Refining an antibody Fv against TIM9

A phenylalanine projects from a helix of the mitochondrial import inner membrane translocase subunit TIM9 of Gibberella zeae, and the starting antibody Fv gathered its heavy-chain loops around that ring. Every structure and binding outcome here came from prediction, not measurement.

Target sequence: MDMLSAAEQRTLEQRMQKRQVKEFMGAFGGLVEHCFMSCVDDFTSKAISNRESGCINRCVQKWMASQQRISDRFQEHNAQLTAQMNK

Starting design: VH: QVQLVQSGAEVKKPGASVKVSCKASGYDLIVYFIHWVRQAPGQGLEWMGRINPIAGVTKYAPRLQDRVTMTRDTSTSTVYMELSSLRSEDTAVYYCARSLFLPFYYLSELDYWGQGTTVTVSS VL: DVVMTQSPLSLPVTLGQPASISCKSSQSLTNLNGSNGLNWFQQRPGQSPRRLIYKASIRASGVPDRFSGSGSGTDFTLKISRVEAEDVGVYYCMQSLAWPLTFGQGTRLEIK

Backbone model:
């Protein structure tokens, strides 16, 4: 498995990207469900109120921002380590 | 059909600000950054910064961080780049472009680009 | 900032002949996972840039197979096996290992 053609490498990269996106979309769905249960109290109404929708949006944005900041810090450390290793 | 559609050309005087929009469609915004890249006449490409259009988290090029602000409106799938204290050397075509973002898996490959917005700064 | 240096800056080529563009970085672009954060773009006259190659050697979807990328670490090459009239434009390399993202100066490919 050490030698792949250019076409095989492209296929593997595309499949890896699709799998990673699928896993993230599943996690995102769980986040939305969490925020929905956290923000919606009235189950007698079919429609989500403007207040409830705003709450859900803020909840999602907060979690995504936290995830982004953690990911950025990890990426910064990896870049520093890579530069040190390649010296 | 991935599309990044930008606002129209702008003519500004030195010292003013410009705000360029980039409306995204045809893909799931939650897994992509939007970047801004500019190109002065007859010159190369300069990366200005990027934004996560869901989280709103930004990173700016150090040369521009005092003058650039990137924002988004998730309800319209639109990202904005505002450049303040304009100078004649800010005359350029401004592009938005996307890159795949997943936590702990950044590609930053700018796979689709907007059509460009010409900003002219002249007295 | 990572400095990206392209050569040549101007590349006149006869139709049907190969072309080769060099890109060199001021630091290694190899990630911890072994991939290289090096990308190639084509900008045809009057158009937006278009991605050709990512991770140094992986051709983007819809890019003709006459385009190929190679290299690792600090030295990278874009090759066009047989130049066609539609290949006229400016080619840029870009590193995506470190922030800020940085581009080479561009190589203008022209048909002589």
């Amino acid at each position: 498995m050490d030698m792949l053609s250019a076409a095989e490498q492209r296929t593997l990269e595309q499949r890896m990207q699709k799998r990673q996106v699928k896993e993230f979309m599943g996690a995102f769905g769980g986040l939305v469900e969490h925020c929905f249960m956290s923000c919606v109290d009235d189950f007698t109404s079919k429609a989500i109120s403007n207040r409830e929708s705003g709450c859900i949006n803020r909840c999602v944005q907060k979690w995504m921002a936290s995830q982004q900041r953690i990911s950025d810090r990890f990426q910064e450390h990896n870049a520093q380590l890579t530069a040190q290793m390649n010296k | 059909q991935v599309q990044l559609v930008q606002s129209g050309a702008e003519v500004k005087k030195p010292g003013a600000s410009v705000k360029v929009s980039c409306k995204a469609s045809g893909y799931d915004l939650i897994v992509y950054f939007i970047h801004w890249v500019r190109q002065a006449p007859g010159q190369g490409l300069e990366w200005m910064g990027r934004i996560n259009p869901i989280a709103g988290v930004t990173k700016y090029a150090p040369r521009l961080q005092d003058r650039v602000t990137m924002t988004r409106d998730t309800s319209t799938s639109t990202v904005y780049m505002e450049l303040s204290s304009l100078r004649s050397e800010d005359t350029a075509v401004y592009y938005c472009a996307r890159s795949l973002f997943l936590p702990f898996y950044y590609l930053s490959e700018l796979d689709y680009w907007g059509q460009g917005t010409t900003v002219t700064v002249s007295s | 900032d990572v400095v990206m240096t392209q050569s040549p800056l101007s590349l006149p080529v006869t139709l049907g002949q190969p072309a080769s563009i060099s890109c060199k970085s001021s630091q290694s672009l190899t990630n911890l996972n072994g991939s290289n954060g090096l990308n190639w773009f084509q900008q045809r006259p009057g158009q937006s840039p278009r991605r050709l190659i990512y991770k140094a050697s992986i051709r983007a979807s819809g890019v003709p197979d006459r385009f190929s990328g190679s290299g690792s670490g600090t030295d990278f090459t874009l090759k066009i096996s047989r130049v066609e009239a539609e290949d006229v434009g400016v080619y840029y390399c870009m590193q995506s290992l470190a922030w800020p993202l940085t581009f080479g100066q561009g190589t203008r490919l022209e048909i002589k």

HC and LC mark the binder's heavy and light chains, each numbered sequentially; residues without a chain label are the target's. The phenylalanine was F24, and the site also included polar Q68 and Q75 and charged R10, E13, D72 and E76. The starting design was the first running best.

The first candidate combined HC F33L, HC L107F and LC L32I. The old residues respectively lay against Q68, grazed E13, and rested on N78 and L81. The set was predicted to benefit binding and became the running best. All three replacements touched the target lightly at most, although HC F101 gained Q67, so the contacts did not readily explain the gain.

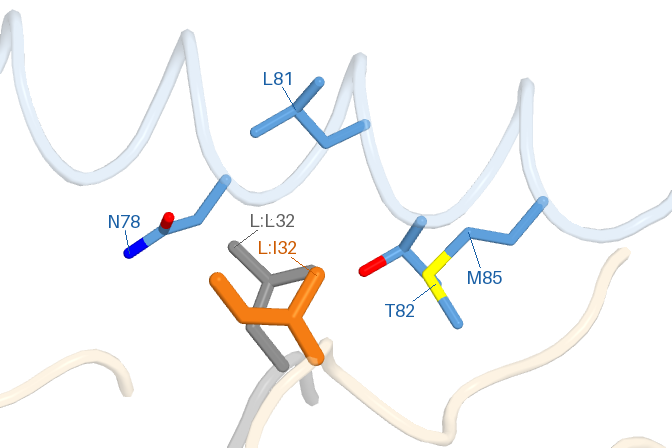
LC L32I near N78, L81, T82 and M85, with the old side chain gray, the new one orange and target residues blue. The close-ups each come from a single predicted structure, whose polar contacts are dashed; only those that persist from model to model count as bonds in the text.

Next came HC L102Y, HC F104I and LC T30V. HC L102 had covered Q20, V21 and F24, HC F104 had met F74, and LC T30 had brushed T82. The substitutions were computed to be binding-neutral and were not kept. The tyrosine held the same partners, and a backbone hydrogen bond from LC V30 to T82 perhaps helped offset the isoleucine's loss of F74.

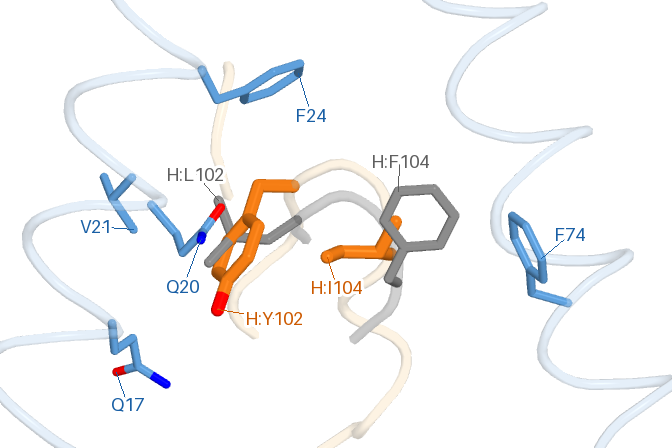
HC L102Y and HC F104I with Q20, V21, F24 and F74.

HC I54V, HC F104I and HC Y105F replaced residues that contacted M64, F74 and, faintly, Q17. The result was modelled as about as tight a binder as the running best, which stayed. The smaller side chains retained M64 and F74, suggesting tolerance of trimming, while HC F105 reached F74 and N78.

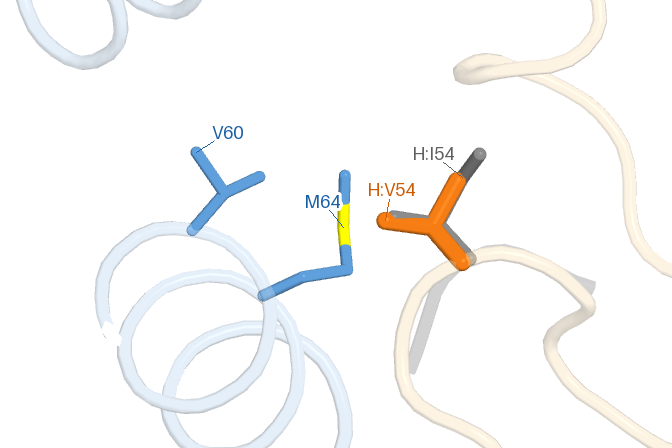
HC I54V beside V60 and M64.

HC L100F and LC T30V altered a leucine lying against Q17 and the threonine skimming T82. With these installed, the binder was predicted to be inferior and was dropped. The phenylalanine added V21 and the valine's backbone bonded to T82, but HC K59 lost its salt bridge to E76 and HC Y106 its backbone bond to Q75. Extra packing may not have repaid those polar losses.

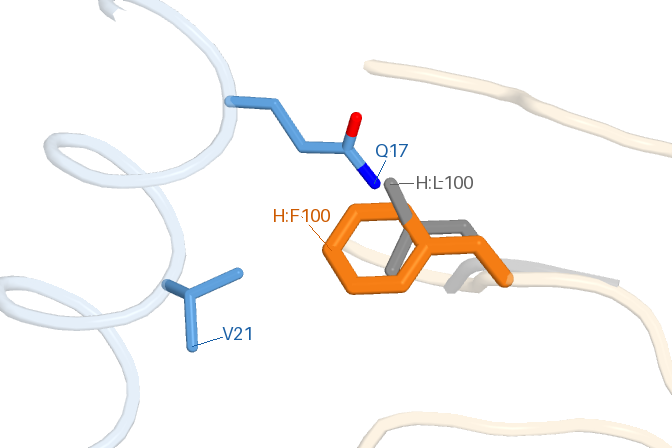
HC L100F beside Q17 and V21.

HC I54F and LC W99H changed residues resting on M64 and Q75. This candidate was expected to bind less strongly and was set aside. The phenylalanine spread across F28, V60, Q61 and M64, while the histidine scarcely reached Q75. Crowding or an ill-suited histidine could have been responsible.

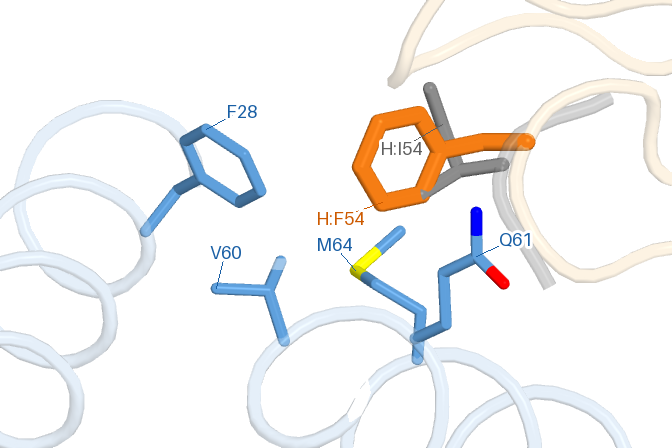
HC I54F among F28, V60, Q61 and M64.

HC L102F, HC F104I and LC W99L revisited contacts with the F24 patch, F74 and Q75. Predicted binding was essentially unaltered, and the running best stood. Both HC replacements kept their partners, plausibly because they remained hydrophobic, while LC L99 only grazed Q75.

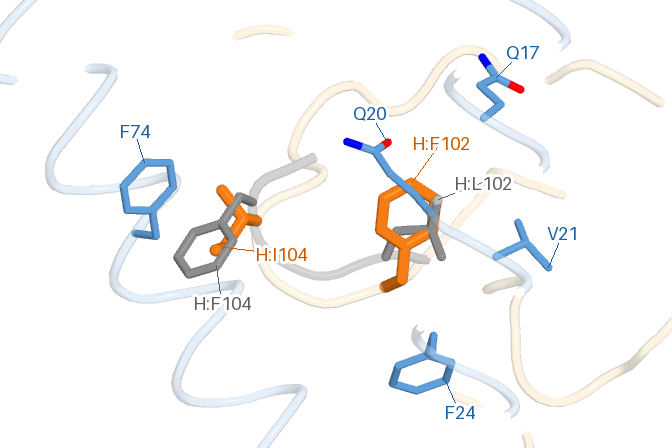
HC L102F and HC F104I with Q20, V21, F24 and F74.

Another candidate carried HC R50L, HC V57T and LC S28K. The arginine had formed a salt bridge with D72, the valine had touched A65 and Q68, and the serine had skimmed T82 and N86. The set was predicted to be highly detrimental and was discarded. The leucine could not pair with D72, and HC K59 switched to it from E76. Leaving an acid unpaired probably outweighed the threonine's new hydrogen bond to Q68, although no substitution was tested alone.

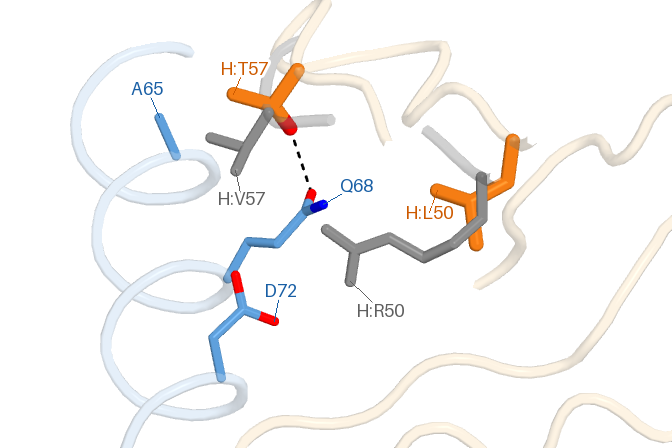
HC V57T and HC R50L with A65, Q68 and D72.

HC L33N, LC R59Q and LC W99L followed. The leucine had hardly reached Q68, the arginine had pressed against the likewise positive R10, and the tryptophan had lain on Q75. Together the substitutions favored binding in the model and were carried forward. HC N33 now hydrogen-bonded to Q68 and LC Q59 to R10, while LC L99 brushed Q75. Better polar pairing and relief of charge repulsion probably both helped.

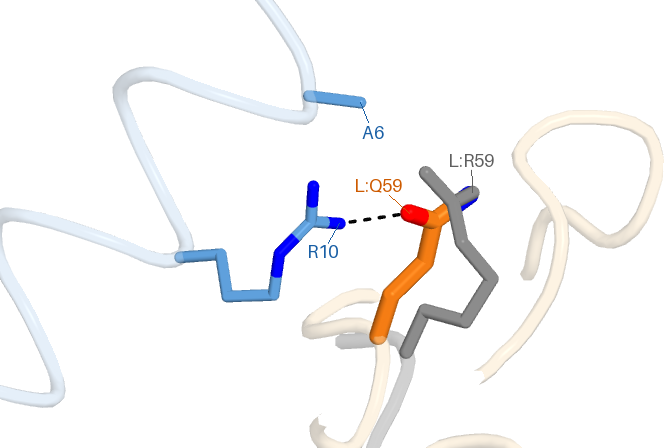
LC R59Q beside A6 and R10.

LC I58H and LC L97I were then evaluated. The isoleucine had rested on E13; the leucine had contacted A79 and T82 and made a backbone bond to Q75. The result was a slightly tighter predicted binder and became the running best. The histidine lay against R10 and hydrogen-bonded to E13, perhaps suiting this charged patch. LC I97 made only faint contact and LC K55 lost its salt bridge to E13, which may have limited the gain.

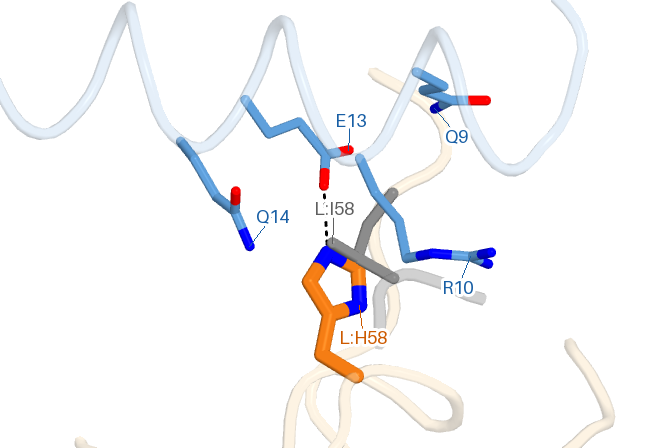
LC I58H among Q9, R10, E13 and Q14.

HC V31P, HC F104I and LC I97L replaced residues touching F24, touching I70 and F74, and grazing Q75 and A79, respectively. The binder proved equivalent in the prediction and was not adopted. Proline added M25, isoleucine kept both partners, and leucine regained its Q75 backbone bond. Hydrogen bonds lost elsewhere, to Q61 and Q17, may have cancelled the gains.

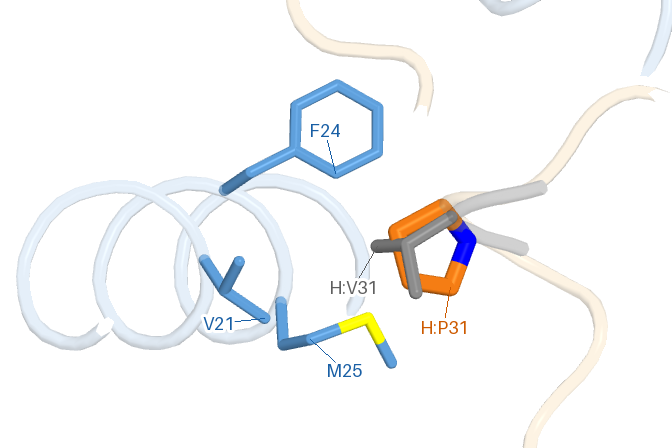
HC V31P beside V21, F24 and M25.

LC L29Q and LC S35H changed residues in slight contact with T82 and E13. This candidate was expected to bind less strongly and was left behind. Neither newcomer held a steady contact. The cost may have been indirect, since the third HC loop lost contacts with S71, I70 and Q17.

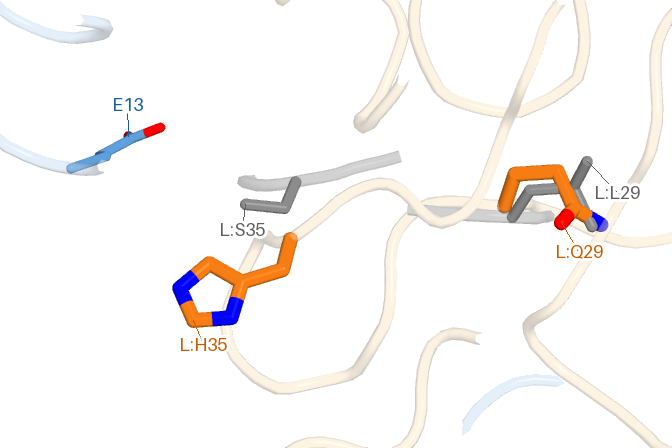
LC S35H and LC L29Q with E13.

HC L102F, HC S108N and LC I97L altered the leucine on the F24 patch, a serine hydrogen-bonded to Q75, and the isoleucine near Q75 and A79. Computed binding was reduced, so the running best remained. The phenylalanine added Q17, and both other replacements bonded to Q75. Losses elsewhere, including the backbone bond between HC Y105 and Q75, offered a possible explanation.

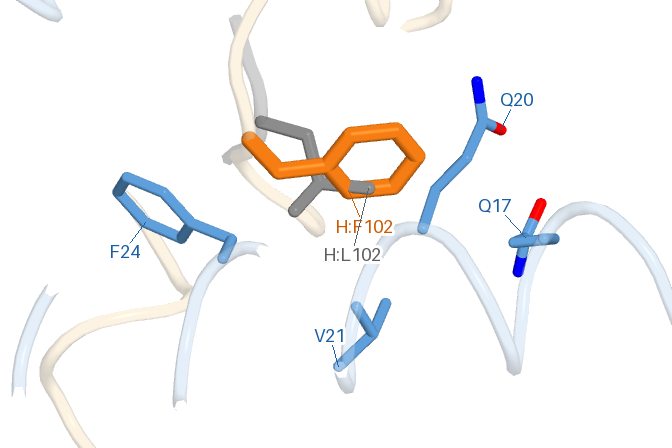
HC L102F with Q17, Q20, V21 and F24.

HC L102F was also combined with LC S35I and LC H58I. The leucine had covered the F24 patch, the serine had brushed E13, and the histidine had engaged R10 and E13. The set was predicted to be slightly detrimental and was not retained. The phenylalanine again added Q17 and LC I35 met E13, but LC I58 kept only R10. Trading a hydrogen bond for nonpolar contact with an acid may have contributed.

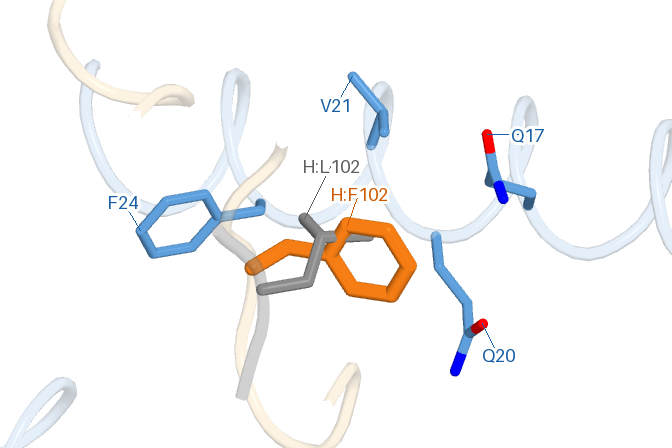
HC L102F beside Q17, Q20, V21 and F24.

HC V57Q, HC F101M and HC S108N came together. The valine had touched A65 and Q68, the serine had bonded to Q75, and the phenylalanine had spanned F24, M64, Q67, Q68 and S71. The substitutions disfavored modelled binding and were dropped. Glutamine and asparagine preserved their predecessors' contacts, but methionine kept only Q67 and Q68, suggesting that the broad ring filled this space better.

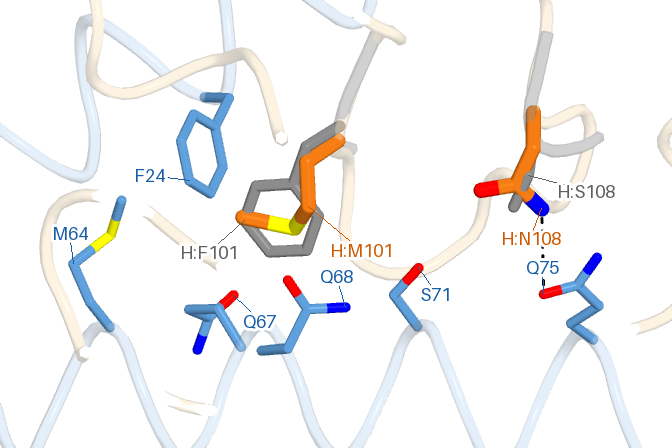
HC F101M and HC S108N with F24, M64, Q67, Q68, S71 and Q75.

HC K59Y, HC P103W and HC F107N replaced a lysine salt-bridged to E76, a proline against F24, and a phenylalanine with a backbone bond to Q75. The result was a far looser predicted binder and was rejected. Tyrosine offered E76 a hydrogen bond but no charge, tryptophan reached W63, M64 and Q67, and asparagine had no steady contact. The Fv shifted on the target, possibly to accommodate the added bulk.

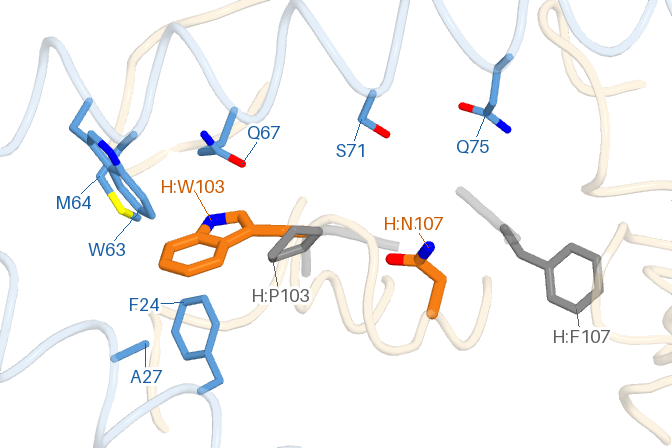
HC P103W and HC F107N with F24, W63, M64, Q67 and Q75.

The overall best carried HC F33N, HC L107F, LC L32I, LC I58H, LC R59Q, LC L97I and LC W99L, and was predicted to bind far better than the start, with a confidently modelled interface.

Final design: VH: QVQLVQSGAEVKKPGASVKVSCKASGYDLIVYNIHWVRQAPGQGLEWMGRINPIAGVTKYAPRLQDRVTMTRDTSTSTVYMELSSLRSEDTAVYYCARSLFLPFYYFSELDYWGQGTTVTVSS VL: DVVMTQSPLSLPVTLGQPASISCKSSQSLTNINGSNGLNWFQQRPGQSPRRLIYKASHQASGVPDRFSGSGSGTDFTLKISRVEAEDVGVYYCMQSIALPLTFGQGTRLEIK

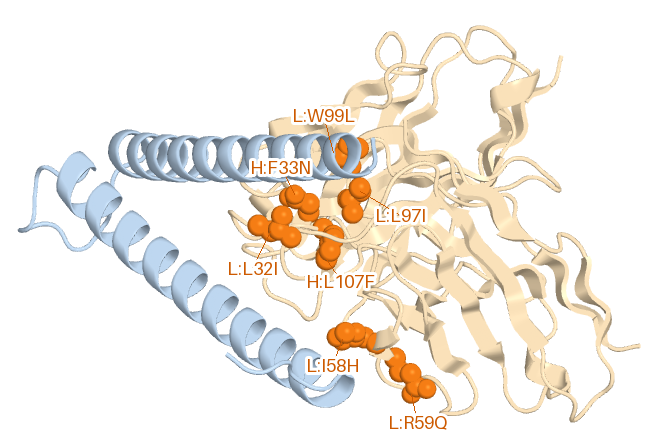
The final complex, with the target pale blue, the binder pale orange and side chains that differ from the start as orange spheres.

The predictions favored a hydrophobic center bordered by matched polar groups. HC I30, HC V31, HC F101, HC L102 and HC P103 covered the patch around F24, with a ring apparently preferred at HC 101, while a compact aliphatic residue at HC 54 suited M64. Around them, the favored design placed amides at HC 33 and HC 52 against Q68, positive charges at HC 50 and HC 59 against D72 and E76, and hydrogen bonds from the third HC loop on Q75. Near R10 and E13, histidine at LC 58 and uncharged glutamine at LC 59 were favored.

Because substitutions came in groups, these preferences remained inferences. Isoleucine seemed tolerated at HC 104, but the predictions argued against removing either HC salt bridge, placing positive charge beside R10, or introducing large rings at HC 54, HC 100 or HC 103.